# Mutating a minibinder against DNA topoisomerase IV

The target was DNA topoisomerase IV from Bacteroidota.

Target sequence, possibly a single domain: MEKIILFLFALICFKSYSQNCKEVRTGKFIIENKDYGGSIIIRTENSQEEIVEQLNIHSKFDVTWIDDCNYALSNKVKIKGSEYAFLKGKKTDTIFIQIMKTTANSYTFKATSNFSEFETVGIAKKKL

Starting minibinder: MKKKYEEKQRKLQKAIIKLLKFLERIEKNGEVDEDELEELIEEVLEAFEDLIKASGKKKKINFPGFSPAMFWLFLKLEKIVKKFKKKKKKKK

A model of the two together, with the target as the first chain:
């Protein structure tokens, strides 16, 4: 009885977490920043475009989903704007994104990579 | 203590943005002010070292307002700043 109740509680928590992440799997998002005006993110099932107007950035990554709440960004290419050739990387340079918390209009994420020990967290707001 | 760490994060973030704007300007115009470039790199280096000291060598950097593309650029800048520090040490 007691172990069955604990098992059912764990299943409920896991299901709720997974459903929340699916709500932000694709769409249009903004990450706000006063110093450069923010970033626009346009995510589909297999790609993520990012636009930072003040830095003349318009890039695209390939998206690979690991599970409902985790995806990888790789093969960064320029769509238009500045190349930043001085900072060019490899096709295999990968950013791993974990979606942590979602609300009706936002999500938080953790970013890591396969080419640095640094990590960071951020907040993105939905734009319908 | 937490407020001071956050201030150092913001200082580094602003220094990175200034250097990125400078690099974008060079790409458009083709002219390089070497003194300005050195000054901007030094500002990033100083802010980065201050943050490392405050963090106790933790590698977690919280940049609210950085998108994944901006984080990617920071990681590439970090490598260049390390190379610049090494090169400047040889010149002295």
């Amino acid at each position: 009885m007691e172990k069955i109740i604990l098992f059912l509680f764990a299943l409920i928590c896991f299901k709720s977490y997974s459903q929340n992440c699916k709500e932000v799997r694709t769409g249009k998002f903004i990450i706000e920043n006063k110093d450069y005006g923010g970033s626009i993110i346009i995510r589909t099932e297999n790609s993520q475009e990012e636009i930072v107007e003040q830095l003349n950035i318009h890039s695209k990554f390939d998206v690979t989903w690991i599970d409902d709440c985790n995806y990888a960004l790789s093969n960064k290419v320029k769509i238009k704007g500045s190349e930043y050739a001085f900072l060019k990387g490899k096709k295999t340079d990968t950013i791993f994104i974990q979606i942590m918390k979602t609300t009706a209009n936002s999500y938080t994420f953790k970013a890591t990579s396969n080419f640095s020990e640094f990590e960071t967290v951020g907040i993105a707001k939905k734009k319908l | 203590m937490k407020k001071k760490y956050e201030e150092k994060q913001r200082k580094l973030q602003k220094a990175i943005i200034k250097l990125l704007k400078f690099l974008e300007r060079i790409e458009k115009n083709g002219e390089v002010d070497e003194d300005e470039l050195e000054e901007l790199i030094e500002e990033v280096l100083e802010a980065f070292e201050d943050l490392i000291k405050a963090s106790g060598k933790k590698k977690k950097i919280n940049f609210p307002g950085f998108s994944p593309a901006m984080f990617w650029l920071f990681l590439k800048l970090e490598k260049i700043v390390k190379k610049f520090k090494k090169k400047k040490k040889k010149k002295k």

The structures and the effect of every mutation were inferred from a model's predictions rather than measured.

## Candidate 1: E24R, L75F, I80V

In the starting binder, E24 on helix 1 touched target N56 and Y84. On helix 3, L75 lay against target F115, S116 and F118, and I80 against target L87.

When E24R, L75F and I80V were introduced, predicted binding weakened, and the start remained the running best. F75 and V80 kept their predecessors' partners, but R24 lost target Y84, and binder W72 and L73 left target L87. Poorer hydrophobic packing may have been responsible.

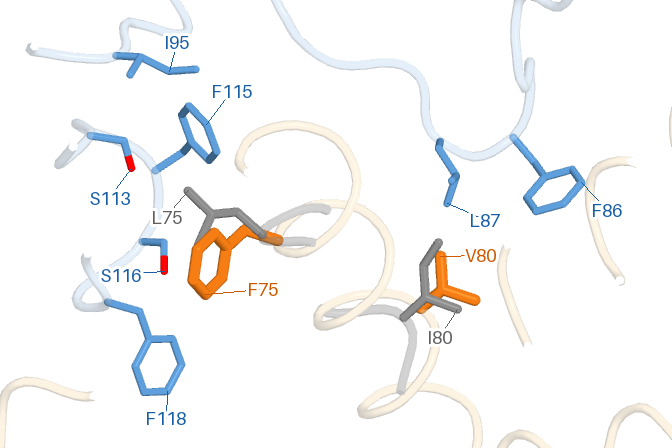
L75F and I80V near target L87, F115 and F118, with old side chains gray, new ones orange and target residues blue. Only one of the repeated predictions is pictured each time, with dashes for its possible hydrogen bonds; the text goes by what most predictions agree on, which may be fewer bonds.

## Candidate 2: F63Y, P68R

The binder's loop residue F63 hydrogen-bonded through its backbone to target T120. P68, opening helix 3, sat against target E50, L73, I97 and F109.

Per the model, the pair probably impaired recognition severely, and it was dropped. Y63 lost the backbone bond, while R68 came close to target R43. Placing a long, charged side chain in a largely hydrophobic site beside a like charge was plausibly costly.

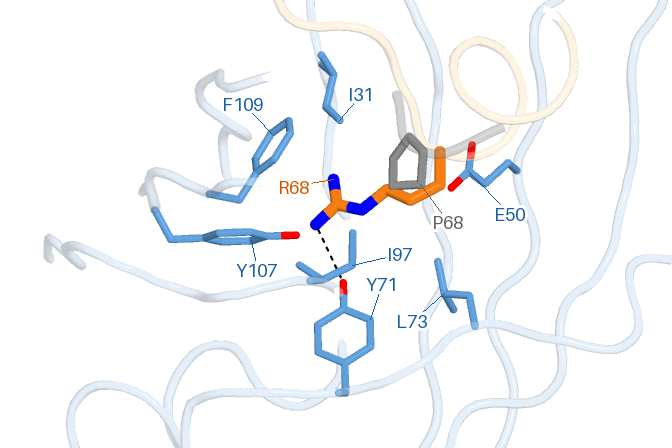
P68R among target E50, L73, I97 and F109.

## Candidate 3: L23Q, F71A

Binder L23 on helix 1 touched target Y84 and L87. F71 on helix 3 covered target I95, A111, T112 and F118 through T120.

The short version for L23Q with F71A: likely worse binding in the model, so neither was kept. Q23 retained only target Y84, and A71 only target T120. Both mutations removed nonpolar surface, which probably left the interface less well filled.

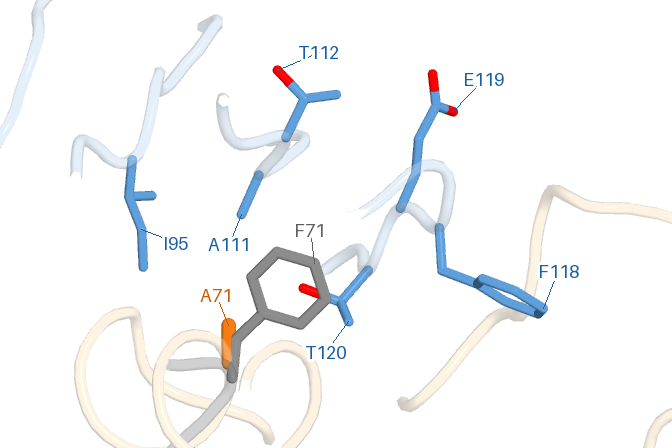
F71A beside target I95, A111, F118 and T120.

## Candidate 4: I17W, F66Y

Binder I17 on helix 1 rested on target D35 and Y36, and loop residue F66 met the same tyrosine.

I17W with F66Y was a predicted loss for binding and was set aside. W17 touched target Y36, Q54 and L55, and Y66 added target T120. However, binder K14 and K21 lost their packing, suggesting that the bulky tryptophan disturbed how helix 1 sat.

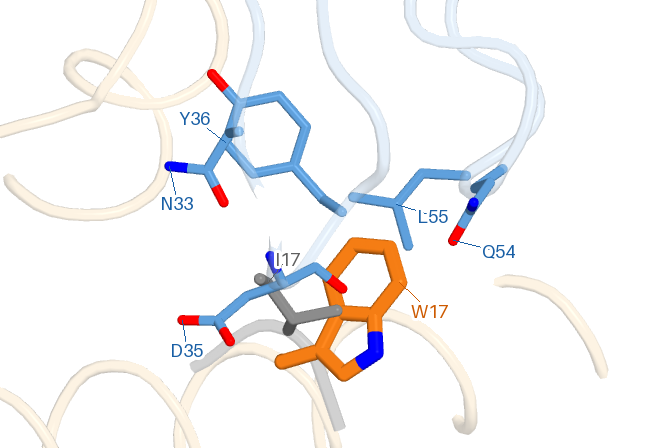
I17W near target D35, Y36, Q54 and L55.

## Candidate 5: E24L, F71W

Binder E24 lay against target N56 and Y84, while F71 spanned target I95, A111, T112 and F118 through T120.

The predicted outcome of E24L with F71W was a more stable complex, and this candidate became the running best. L24 added target L55, a natural partner for leucine. W71 touched only target F118 through T120, so its contacts offered no clear explanation. Replacing a charge with a hydrophobic group at position 24 may have helped, but neither mutation was tested alone.

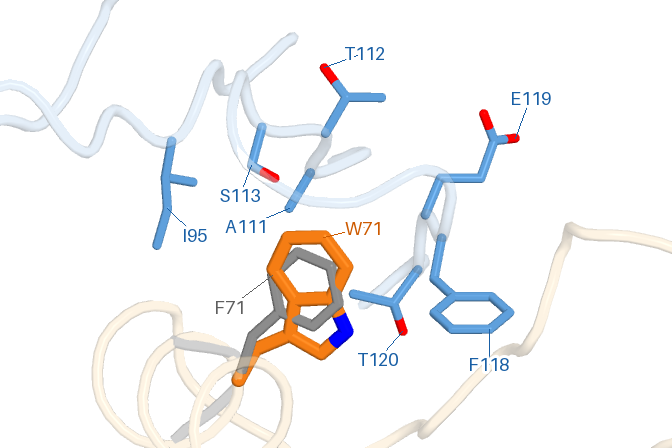
F71W with target I95, F118, E119 and T120.

## Candidate 6: I26V, K60V, A69L

Binder I26 on helix 1 had no lasting target contact, and K60 in the loop touched target E119. A69 on helix 3 met target E50 and F61, its backbone bonding to the glutamate.

When I26V, K60V and A69L entered the running best, predicted binding improved, and all were carried forward. V26 stayed off the target, and V60 still touched target E119. L69 kept alanine's contacts and extended to target I57 and K76. Leucine plausibly filled spare room, although the valines may also have contributed.

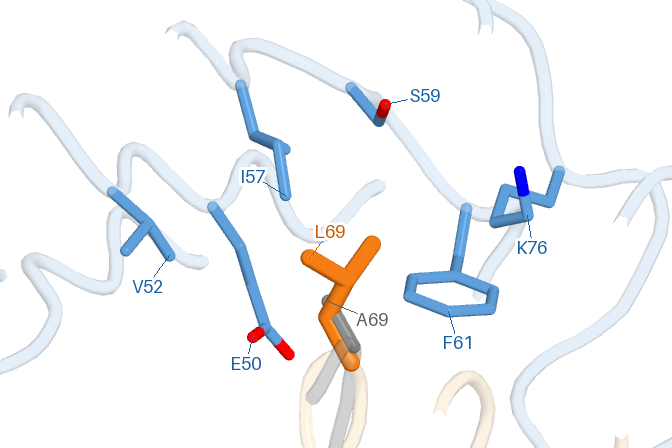
A69L among target E50, I57, F61 and K76.

## Candidate 7: Q13N, G65W, K79V

Binder Q13 on helix 1 hydrogen-bonded to target N33, and the loop backbone at G65 to target N33 and Y36. K79 on helix 3 leaned on target F115 and bonded to its backbone.

Per the model, these mutations probably impaired recognition, and none was retained. N13 added target D35, and W65 kept its backbone bonds while resting on target N33. V79 lost contact. That loss, or reduced loop flexibility without glycine, may have outweighed the additions.

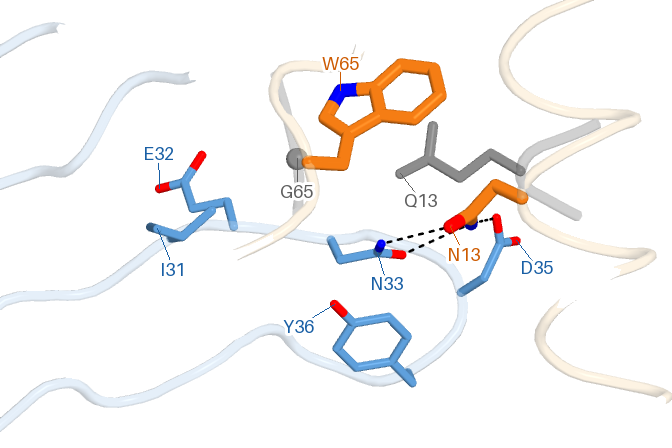
G65W and Q13N near target N33, D35 and Y36.

## Candidate 8: Q13N, F66H, S67G

Binder Q13 bonded to target N33. In the loop, F66 lay against target Y36, and S67 hydrogen-bonded to target S39 and E50.

The short version for this trio: much worse predicted binding, so it was discarded. N13 switched to target D35 and H66 bonded to target Y36, but G67 only grazed the surface. Removing the serine hydroxyl probably released a polar anchor, though its effect was not isolated.

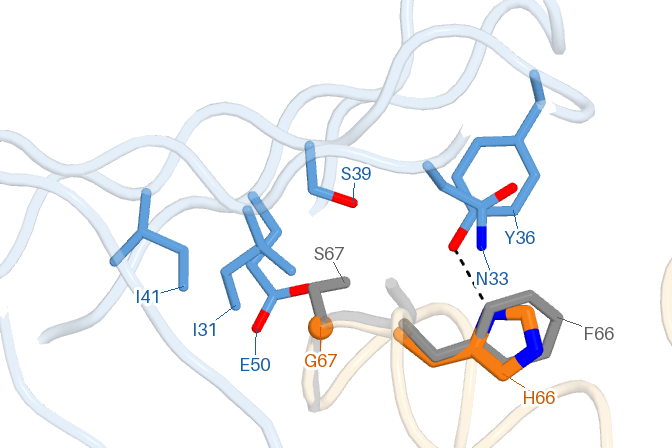
F66H and S67G beside target Y36, S39 and E50.

## Candidate 9: I17V, I80F

Binder I17 touched target D35 and Y36, while I80 now rested on target F86.

I17V with I80F was about binding-neutral in the model, and the running best stood. V17 kept the same partners. F80 added target L87 as binder L73 lost it, an exchange that may have cancelled out.

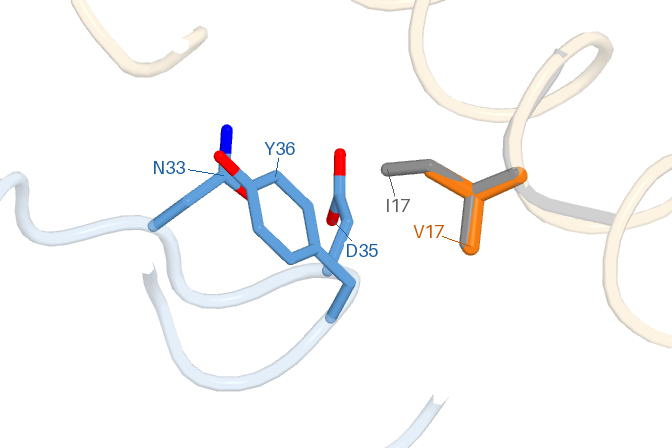
I17V next to target N33, D35 and Y36.

## Candidate 10: V60H, W71Y

Binder V60 touched target E119, and W71 lay along target F118 through T120.

The computed outcome of V60H with W71Y was a less stable complex, so both were dropped. H60 hydrogen-bonded to target E119. Y71 reached target I95, A111 and T112 and bonded to the target's F118 backbone. These gains did not explain the result, though binder L20 losing target Y84, and K79 losing its hydrogen bond, may have mattered.

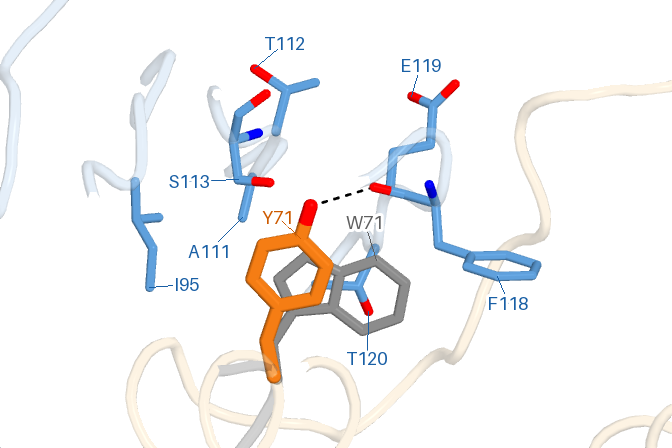
W71Y among target I95, A111, T112 and F118.

## Candidate 11: K21N, L24Y, W72Y

On helix 1, binder K21 bonded to the backbone of target D35, and L24 touched target L55, N56 and Y84. W72 on helix 3 met target F61, K76, G89, I95 and F115.

When these mutations were introduced into the running best, predicted binding weakened, and they were not kept. N21 lost the hydrogen bond and Y24 lost target L55. Y72 traded packing against target G89 for a bond to its backbone, which apparently did not compensate.

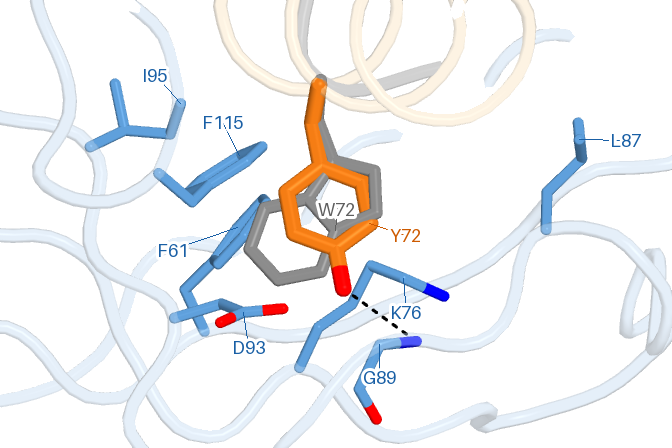
W72Y with target F61, K76, G89 and F115.

## Candidate 12: I61Y, L73V

The binder's loop residue I61 rested on target F118, its backbone bonding to target E119 and T120. Binder L73 on helix 3 touched target L87.

Per the model, I61Y with L73V probably impaired recognition, and the running best was unchanged. V73 still reached target L87, but Y61 merely touched target E119, without the backbone bonds. The larger ring may have pried the loop from the target's backbone.

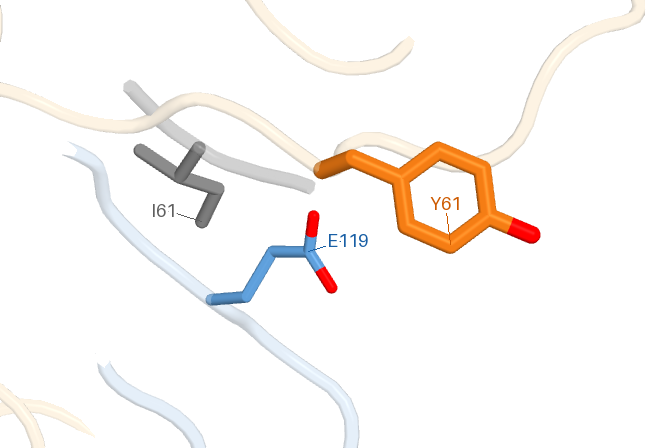
I61Y beside target E119, with the old binder laid onto the new pose.

## Candidate 13: L23I, E27R, L77M

On helix 1, binder L23 touched target Y84, and E27 hydrogen-bonded to target S82 and the target's E83 backbone. L77 on helix 3 met target L87.

The short version for this set: likely worse binding in the model, so it went no further. I23 added target F86 and M77 kept target L87, but R27 only brushed target E83. Arginine probably could not replace glutamate as a hydrogen-bond acceptor.

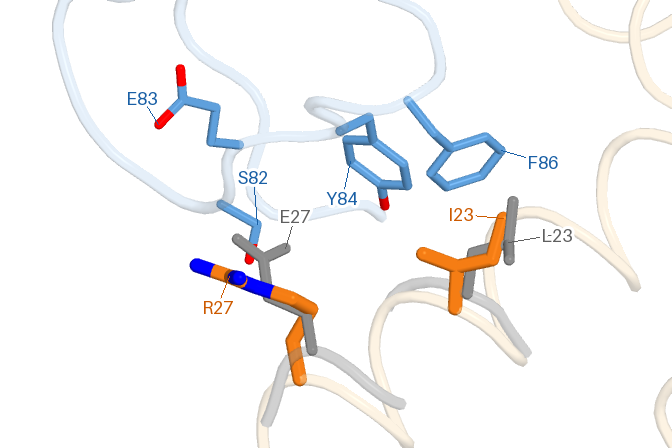
E27R and L23I near target S82, E83, Y84 and F86.

## Candidate 14: L69W, L75M

Binder L69 sat among target E50, I57, F61 and K76, and L75 against target F115 and S116.

L69W with L75M was a large predicted loss for binding and was rejected. W69 added a hydrogen bond to target S59, and M75 added target I95 and S113. Yet binder P68 lost target F109, and M70 lost target V52. Tryptophan may have overfilled a site that accommodated leucine, displacing its neighbors.

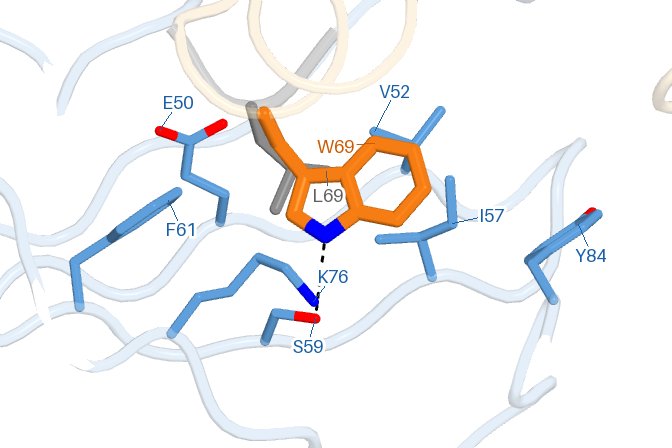
L69W among target E50, I57, S59 and F61.

## Candidate 15: I61L, M70F, L77V

Binder I61 engaged target F118 through T120. On helix 3, M70 touched target Y36, V52 and L55, and L77 touched target L87.

The modelled outcome of these mutations was a destabilized complex, and none was adopted. V77 kept its partner, but L61 lost the bond to target T120, and F70 lost target V52. A rigid ring perhaps could not reach where flexible methionine had.

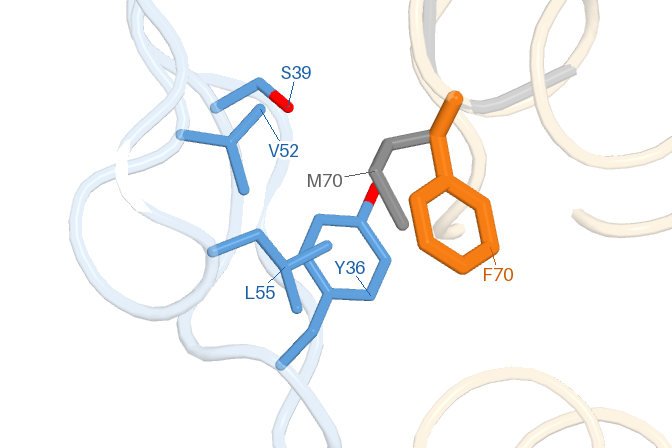
M70F beside target Y36, V52 and L55.

## Candidate 16: K21I, M70Y

Binder K21 bonded to the backbone of target D35, and M70 lay among target Y36, V52 and L55.

When K21I and M70Y were introduced into the running best, predicted binding weakened sharply, and both were dropped. I21 could not supply lysine's hydrogen bond, Y70 lost target Y36, and binder Q13 and I17 also shed contacts. A poorly fitting ring and a loosened helix 1 may both have contributed.

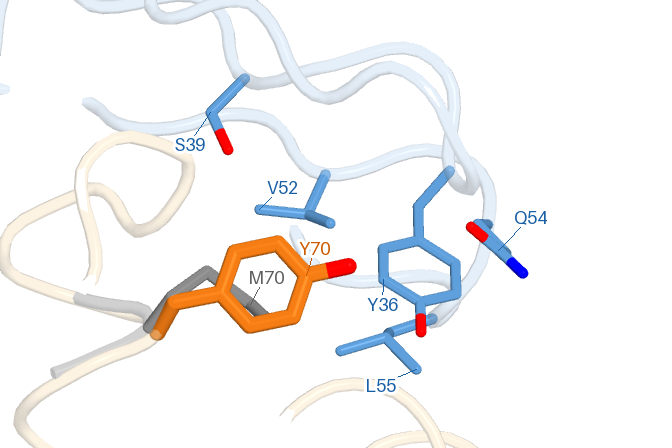
M70Y near target Y36, V52, Q54 and L55.

## The overall best design

Candidate 6 finished best, carrying E24L, I26V, K60V, A69L and F71W. It was predicted to bind better than the start, with a confidently modelled interface.

Final sequence: MKKKYEEKQRKLQKAIIKLLKFLLRVEKNGEVDEDELEELIEEVLEAFEDLIKASGKKKVINFPGFSPLMWWLFLKLEKIVKKFKKKKKKKK

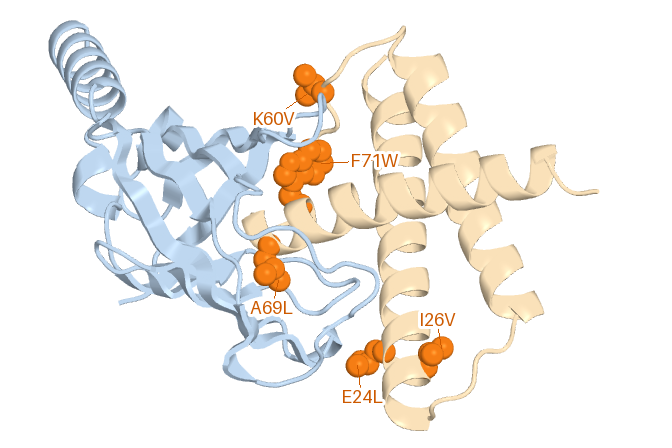
The final complex, with the target pale blue, the binder pale orange and side chains that differ from the start as orange spheres.

## What the predictions favored

Because mutations always came in groups, preferences at single positions remained inferences.

Binder helix 3 carried the hydrophobic center of the interface. The predictions favored compact P68 against target I97 and F109, medium-sized L69 beside target I57 and F61, and flexible M70 between target Y36 and V52. They also favored tryptophans at binder 71 and 72, against target F118 and F115 respectively.

In the binder's loop, they favored I61 with its backbone bonds to target E119 and T120, glycine at 65, and the S67 hydroxyl facing target S39 and E50. On helix 1, they favored leucine at 24 near target L55 and Y84, flanked by the hydrogen-bond donor K21 and acceptor E27. Valine at 17 and phenylalanine at 80 were tolerated together.

The predictions argued most strongly against binders containing arginine at 68, glycine at 67, tryptophan at 69 or tyrosine at 70. Overall, they favored snug hydrophobic side chains that preserved existing hydrogen bonds over extra bulk that gained contacts at its neighbors' expense.